Client: How does a binder grip a helical surface where greasy side chains lie among charged and polar ones? That is the problem posed by this ArsR family transcriptional regulator from Lysinibacillus.

The target sequence: MTQSAVKYDVFQAIADPTRRNILQILAASDRPISNISEHFAISRTAVVKHLKILEQAELISAEKKGREKIYTLHSERLQEIEDWLQRMVEED

My starting nanobody: EVQLVESGGGVVQPGGSLRLSCVASRISPYFPATAWYRQTPGNQRDWLATIGFLGRKNYADSVKGRFTVSRDNAKNTVYLQMNSLRPEDTALYYCRDIISSYWGQGTLVTVSS

Modelled complex:
Amino acid sequence: MTQSAVKYDVFQAIADPTRRNILQILAASDRPISNISEHFAISRTAVVKHLKILEQAELISAEKKGREKIYTLHSERLQEIEDWLQRMVEED
Amino acid sequence: EVQLVESGGGVVQPGGSLRLSCVASRISPYFPATAWYRQTPGNQRDWLATIGFLGRKNYADSVKGRFTVSRDNAKNTVYLQMNSLRPEDTALYYCRDIISSYWGQGTLVTVSS
Repeated sequence: MTQSAVKYDVFQAIADPTRRNILQILAASDRPISNISEHFAISRTAVVKHLKILEQAELISAEKKGREKIYTLHSERLQEIEDWLQRMVEED
Repeated sequence: EVQLVESGGGVVQPGGSLRLSCVASRISPYFPATAWYRQTPGNQRDWLATIGFLGRKNYADSVKGRFTVSRDNAKNTVYLQMNSLRPEDTALYYCRDIISSYWGQGTLVTVSS
């Protein structure tokens, strides 16, 4: 049980435009880091930092497959975001 | 920065249909959550429909069963299909990117005989 670990708040994790774009890319399919990095002008190292933040918020996970990590989106945590957004639009 | 452009408004008879489009003019893949609103003169904007990041759709009671929201991710476009239109649906229709709170310019729908 990893209760004491500091996790990123989901909303803090998605506040950055690059991290939102990464989530959109992964919503279409699971991707290795090399594919994710091709979408951005920033360095691969900077992309890896973003991926770490998203992992810490439990929005994505990685599984090593051969020589590469494959990243997968977790829709359950995204449902929390959708629920919050829906309440906001109903309140005007 | 995201720019949103609505289109598809026009004049239609009661009982008719229109399909509105909301196009994101920048190619900037991000967390797409889009809502449709409408506004009549002298009133606040009324929320109508939402399509969230995962494709979940929600509707206001006033339009449920008549309006359908959908998304084509390849075109960065969200649609509002409006069926069985009534004179009370006459309004300026807006789309909104919920996360950034950017609004489009609006497209006018007039339902009259």

Consultant: It has to cover the greasy parts without leaving buried polar groups unpartnered. All structures and binding outcomes here are computer predictions, not measurements. Numbering is sequential along each chain. Mutated residues are the binder's, the residues they contact are the target's, and the reference is the best design so far.

Client: Thr50 in CDR2 hydrogen-bonds to the target's Gln86. Which direction does predicted binding move with Thr50→Pro?

Consultant: Downward, and the model finds no convincing pose. Proline lacks the hydroxyl and may also distort the backbone.

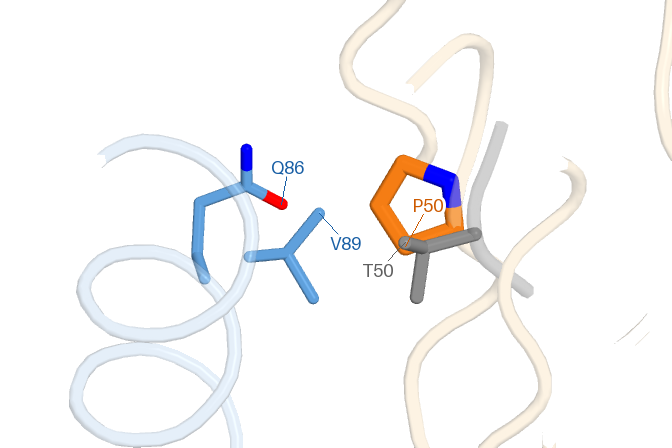
Thr50→Pro near the target's Gln86 and Val89, with the old side chain gray, the new one orange and target residues blue. Here and below, any dashes link polar atoms that lie close in one sampled model; the text counts only contacts that most of the models share.

Client: Ala33 in CDR1 grazes Leu85. Leu54 in CDR2 lies against Ser75, Leu78, Gln79 and Glu82, its backbone bonding to Glu82. Would ordering Ala33→Gly with Leu54→Lys give me a better binder?

Consultant: No, a worse one is predicted, again without a reliable pose. A looser loop or a charge beside Leu78 could be responsible.

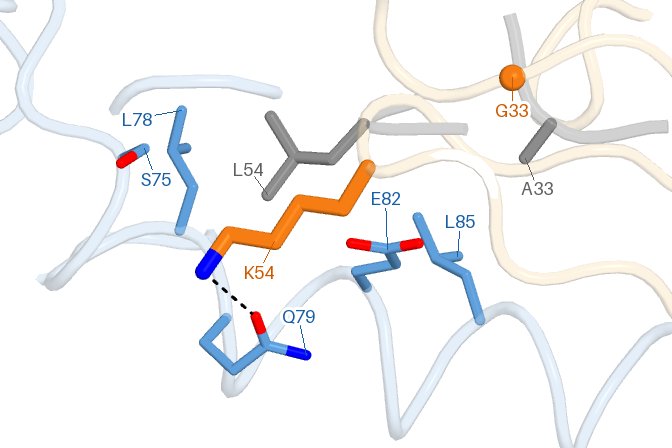
Leu54→Lys and Ala33→Gly with the target's Ser75, Leu78, Gln79, Glu82 and Leu85.

Client: Take that same Leu54, plus Ile98 in CDR3, which touches Val89. Leu54→Gln with Ile98→Leu: gain, loss, or wash?

Consultant: A predicted wash, so neither is kept. Gln54 retains the backbone bond but stops packing on Gln79 and Glu82, while Leu98 adds Leu85. The effects may cancel.

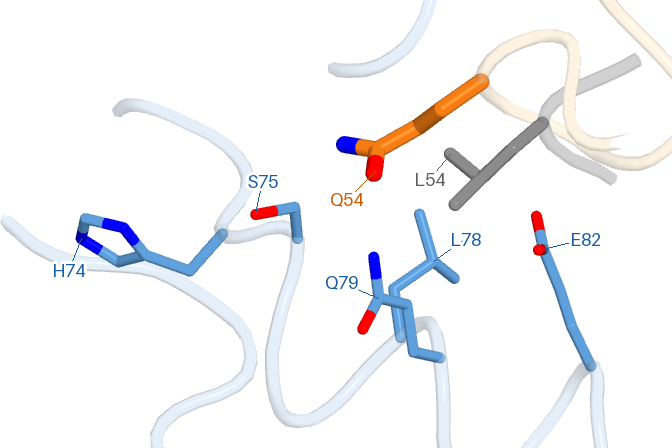
Leu54→Gln with the target's Ser75, Leu78, Gln79 and Glu82.

Client: Arg56 in CDR2 forms a salt bridge with Asp83. Is it correct that Arg56→Asn outperforms the reference?

Consultant: Incorrect; it is predicted to underperform, with no dependable pose. Short, neutral asparagine may offer too little at this acidic edge.

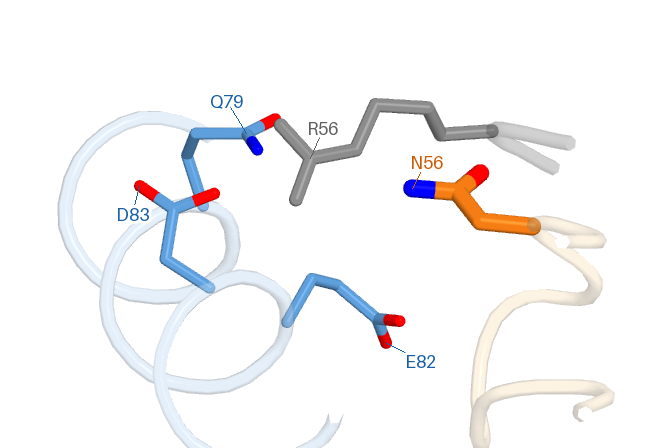
Arg56→Asn near the target's Gln79, Glu82 and Asp83.

Client: In CDR1, Tyr30 brushes Arg20, Asn21 and Gln24, and Pro32 rests on Gln24. How does Tyr30→Pro with Pro32→Ile alter recognition?

Consultant: Predicted recognition improves, making this the reference. Pro30 settles against all three residues and bonds to Arg20 through its backbone, while Ile32 reaches Ile14 and Arg20. The loop probably fits more closely, though neither mutation can take sole credit.

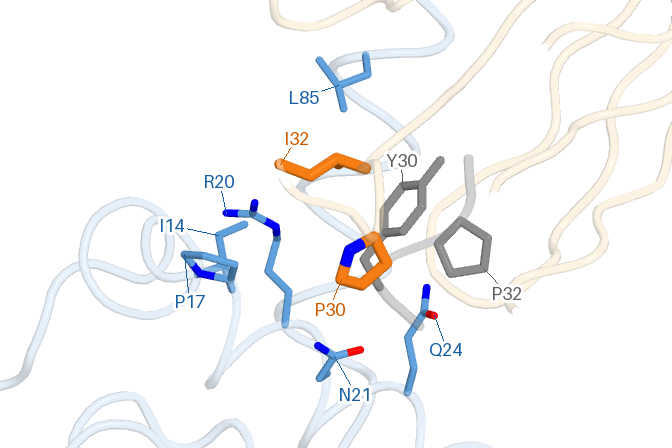
Tyr30→Pro and Pro32→Ile with the target's Ile14, Arg20, Asn21 and Gln24.

Client: Ser28 in CDR1 touches Pro17, and Thr50 bonds to Gln86. Where does binding go with Ser28→Ile and Thr50→Lys?

Consultant: Sharply downward in the prediction, with no credible pose. Lysine may be too long for threonine's place, but Ile28 could also contribute.

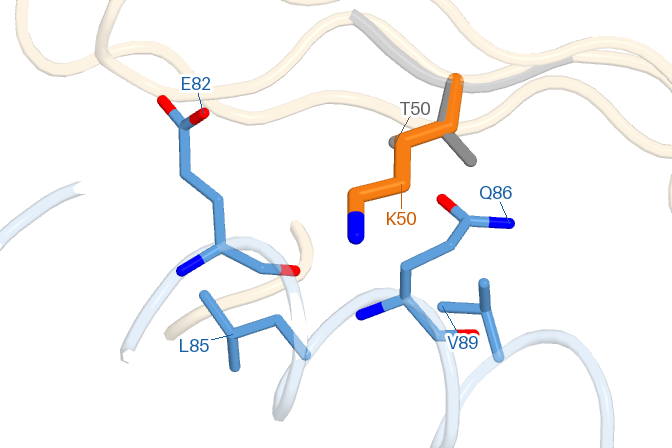
Thr50→Lys laid onto the earlier design's pose, with the target's Glu82, Leu85, Gln86 and Val89.

Client: Gly52 in CDR2 hardly reaches Glu82. Would Gly52→Thr give me a better binder?

Consultant: Yes, a better one is predicted, and it becomes the reference. Thr52 packs against Glu82 and hydrogen-bonds to it, probably filling a gap while partnering the carboxylate. The binder's Arg56 also gains a bond to the backbone of Gln79.

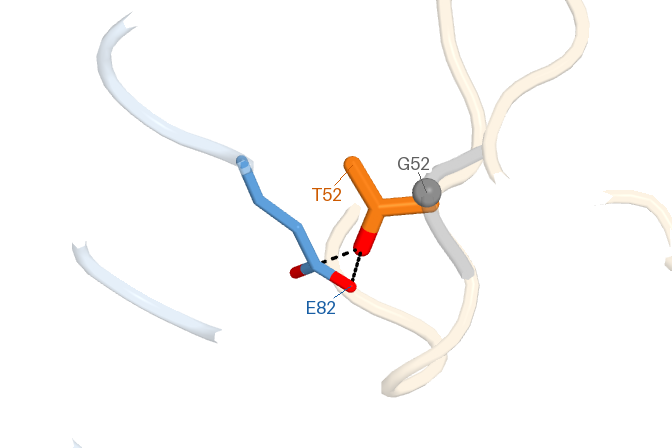
Gly52→Thr beside the target's Glu82.

Client: Pro30 sits against Arg20, Asn21 and Gln24, with that backbone bond to Arg20. Quick check on Pro30→Glu: gain, loss, or wash?

Consultant: A predicted loss. Glu30 touches the same residues but loses the bond and forms no salt bridge, and Ile32 leaves Ile14. Proline's rigidity seems more useful than a charge opposite Arg20.

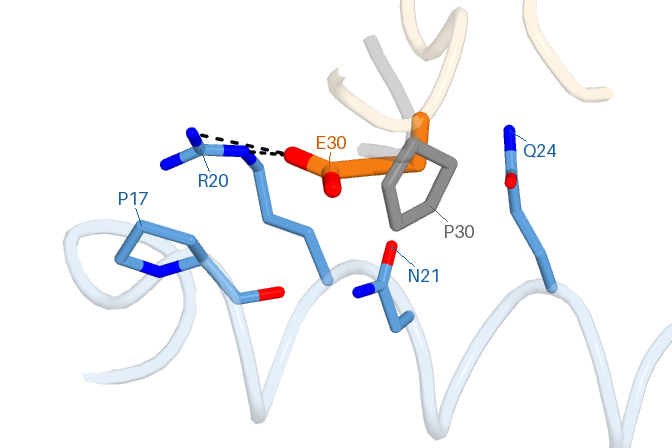
Pro30→Glu with the target's Pro17, Arg20, Asn21 and Gln24.

Client: Arg56 now contacts Gln79 and forms salt bridges with Glu82 and Asp83. Does Arg56→Gln outperform the reference?

Consultant: No; predicted performance is on par, so arginine stays. Gln56 only skims Glu82, and the hydrogen bonds from Thr50 and Thr52 disappear, but the binder gains packing on Leu85 and Ile14. That may compensate, so the salt bridges look dispensable here. Asparagine's poorer showing could reflect its shorter reach or the earlier background.

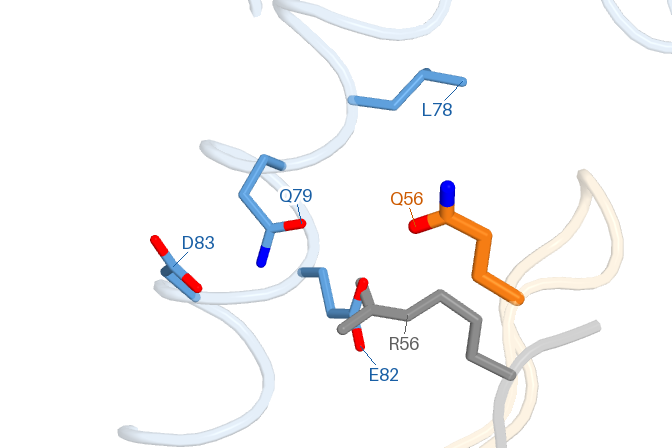
Arg56→Gln with the target's Gln79, Glu82 and Asp83.

Client: Thr52 bonds to Glu82, and Ile99 in CDR3 contacts Phe11, Ile14 and Leu85. What do Thr52→Gly and Ile99→Leu together do to recognition?

Consultant: Modelled recognition worsens. Gly52 gives up the bond, and Leu99 holds no stable contact. Undoing the helpful threonine could explain this by itself, so leucine's share is uncertain.

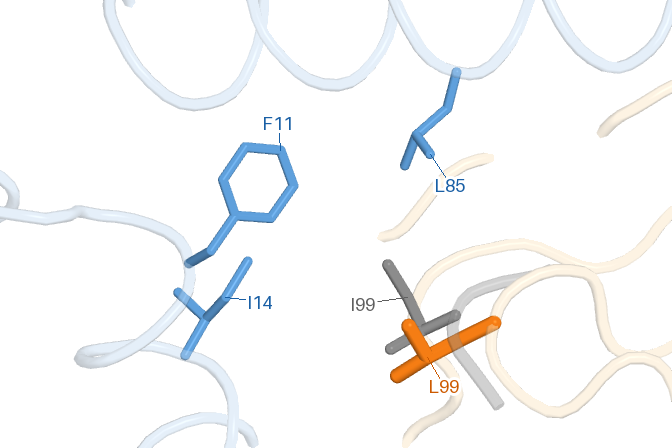
Ile99→Leu with the target's Phe11, Ile14 and Leu85.

Client: Starting again from Thr52 on Glu82, which way does binding move with Thr52→Tyr?

Consultant: Nowhere; the prediction stays flat, and threonine remains. Tyr52 packs on Glu82, Leu85 and Gln86, bonding to Gln86 and the backbone of Glu82. However, the binder's Phe53 loses Ala27 and its bond to Glu82, so the ring seems to cost as much as it brings.

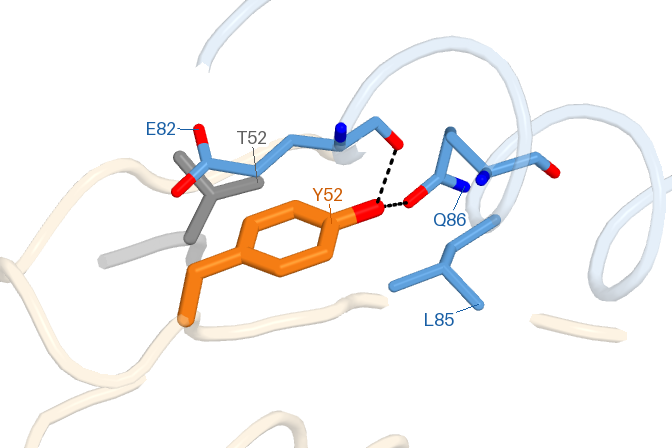
Thr52→Tyr with the target's Glu82, Leu85 and Gln86.

Client: Ile98 touches Val89. Would ordering Ile98→Leu alone get me a better binder?

Consultant: Yes, according to the prediction, and it is the new reference. Leu98 spans Leu85 and Val89. Branching farther from the backbone probably lets it cover more of this hydrophobic patch.

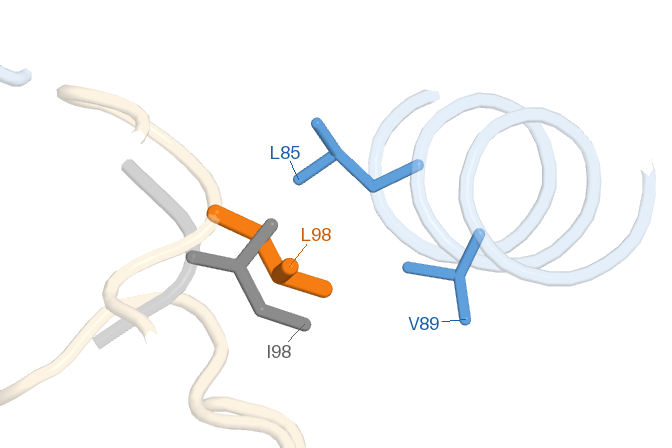
Ile98→Leu with the target's Leu85 and Val89.

Client: Ile32 lies against Ile14 and Arg20. Is Ile32→Pro a gain, loss, or wash?

Consultant: A computed loss. Pro32 keeps only Arg20, and Leu98 comes off Leu85. This suggests that isoleucine's reach toward Ile14 matters in its own right.

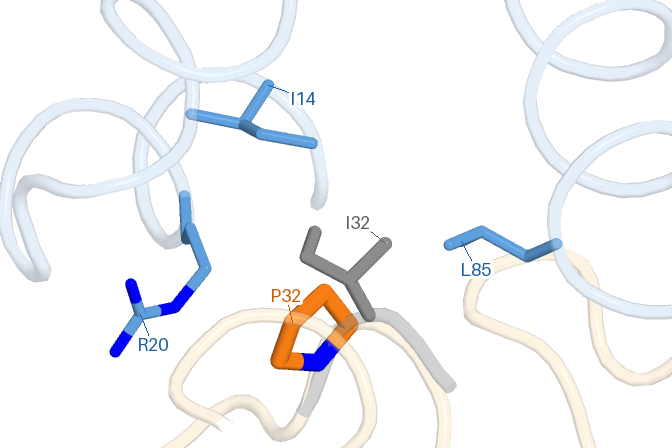
Ile32→Pro with the target's Ile14, Arg20 and Leu85.

Client: In CDR1, Pro29 lightly touches Pro17, Arg20 and Asn21, and Ala33 grazes Leu85. Is it correct that Pro29→Tyr with Ala33→Phe beats the reference?

Consultant: Incorrect; it is expected to underperform. Tyr29 packs on Pro17, and Phe33 on Glu82 and Leu85, but Ile32 loses Ile14 and Leu98 loses Leu85. One or both rings may push useful neighbours aside.

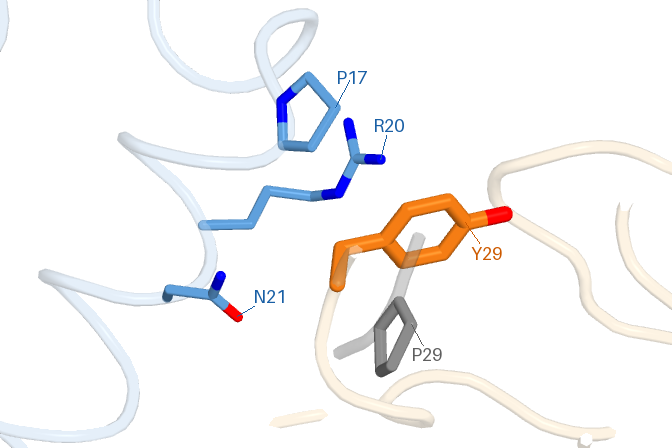
Pro29→Tyr with the target's Pro17, Arg20 and Asn21.

Client: Phe53 in CDR2 nestles among Leu23, Gln24, Ala27 and Leu78, its backbone bonded to Glu82. How does Phe53→Tyr alter recognition?

Consultant: Predicted recognition worsens greatly. Tyr53 keeps Ala27, Leu78 and the bond but loses Leu23 and Gln24, while Ile99 leaves Phe11. This largely nonpolar pocket probably cannot accommodate the added hydroxyl.

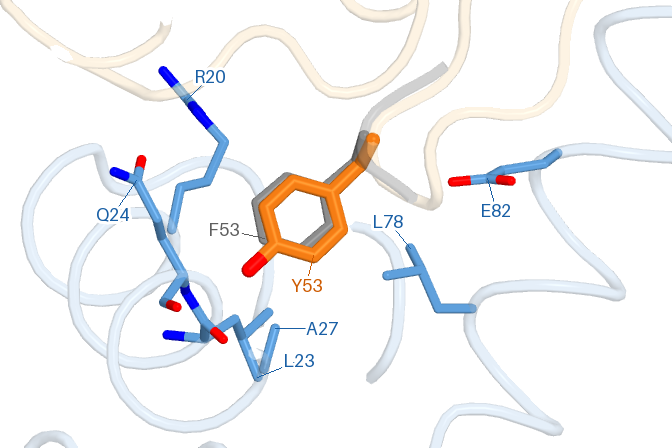
Phe53→Tyr with the target's Leu23, Gln24, Ala27, Leu78 and Glu82.

Client: Take Phe53 in that pocket again, plus Asn58, which rests on Gln86. Which direction does binding move with Phe53→Leu and Asn58→Phe?

Consultant: Upward in the prediction, and both are kept. Leu53 retains Leu23, Gln24 and the backbone bond, though not Ala27 or Leu78. Phe58 lies on Gln86, and the binder's framework Asn73 gains a hydrogen bond to Gln24. A smaller pocket residue or broader cover of Gln86 might help, but the contacts don't settle which.

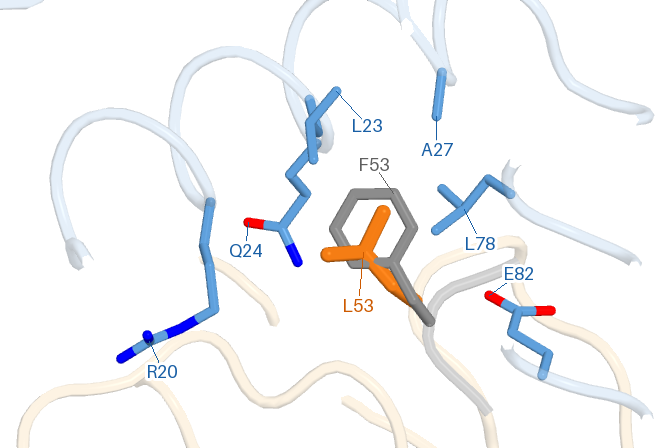
Phe53→Leu with the target's Leu23, Gln24, Ala27, Leu78 and Glu82.

Client: Which design is best overall?

Consultant: That one, with a confidently modelled interface and far better predicted binding than the start. It carries Tyr30→Pro, Pro32→Ile, Gly52→Thr, Phe53→Leu, Asn58→Phe and Ile98→Leu.

Its sequence: EVQLVESGGGVVQPGGSLRLSCVASRISPPFIATAWYRQTPGNQRDWLATITLLGRKFYADSVKGRFTVSRDNAKNTVYLQMNSLRPEDTALYYCRDLISSYWGQGTLVTVSS

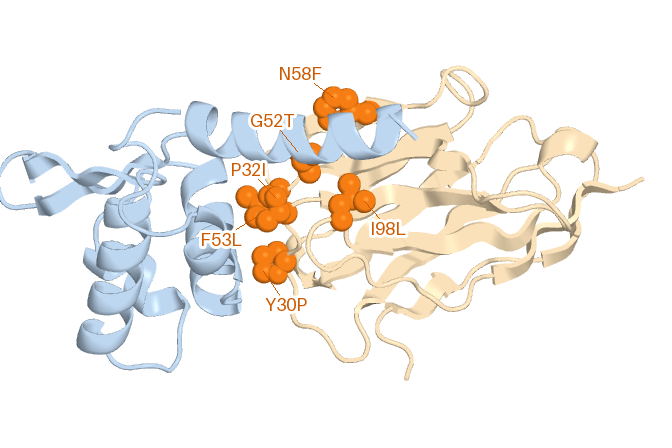
The final complex, with the target pale blue, the binder pale orange and side chains that differ from the start as orange spheres.

Client: So what does this target want from a binder?

Consultant: The predictions favor aliphatic side chains on its hydrophobic patches: the binder's Ile32 on Ile14, Leu98 on Leu85 and Val89, and Ile99 on Phe11 and Leu85. They favor a nonpolar residue at 53 against Leu23, with Leu54 beside Leu78.

Among the polar contacts, they favor rigid Pro30 with its backbone bonded to the target's Arg20, and Thr52 joining the backbones of 53 and 54 around Glu82. The target's Gln86 is met by Thr50's hydroxyl and Phe58's ring. At 56, either arginine or glutamine appears to serve.

They argue against tyrosine at 53, proline at 32 or 50, glutamate at 30, glycine at 52 and asparagine at 56. Lysine at 50 or 54 and aromatic rings at 29 or 33 are suspect too, though those appear only in paired mutations.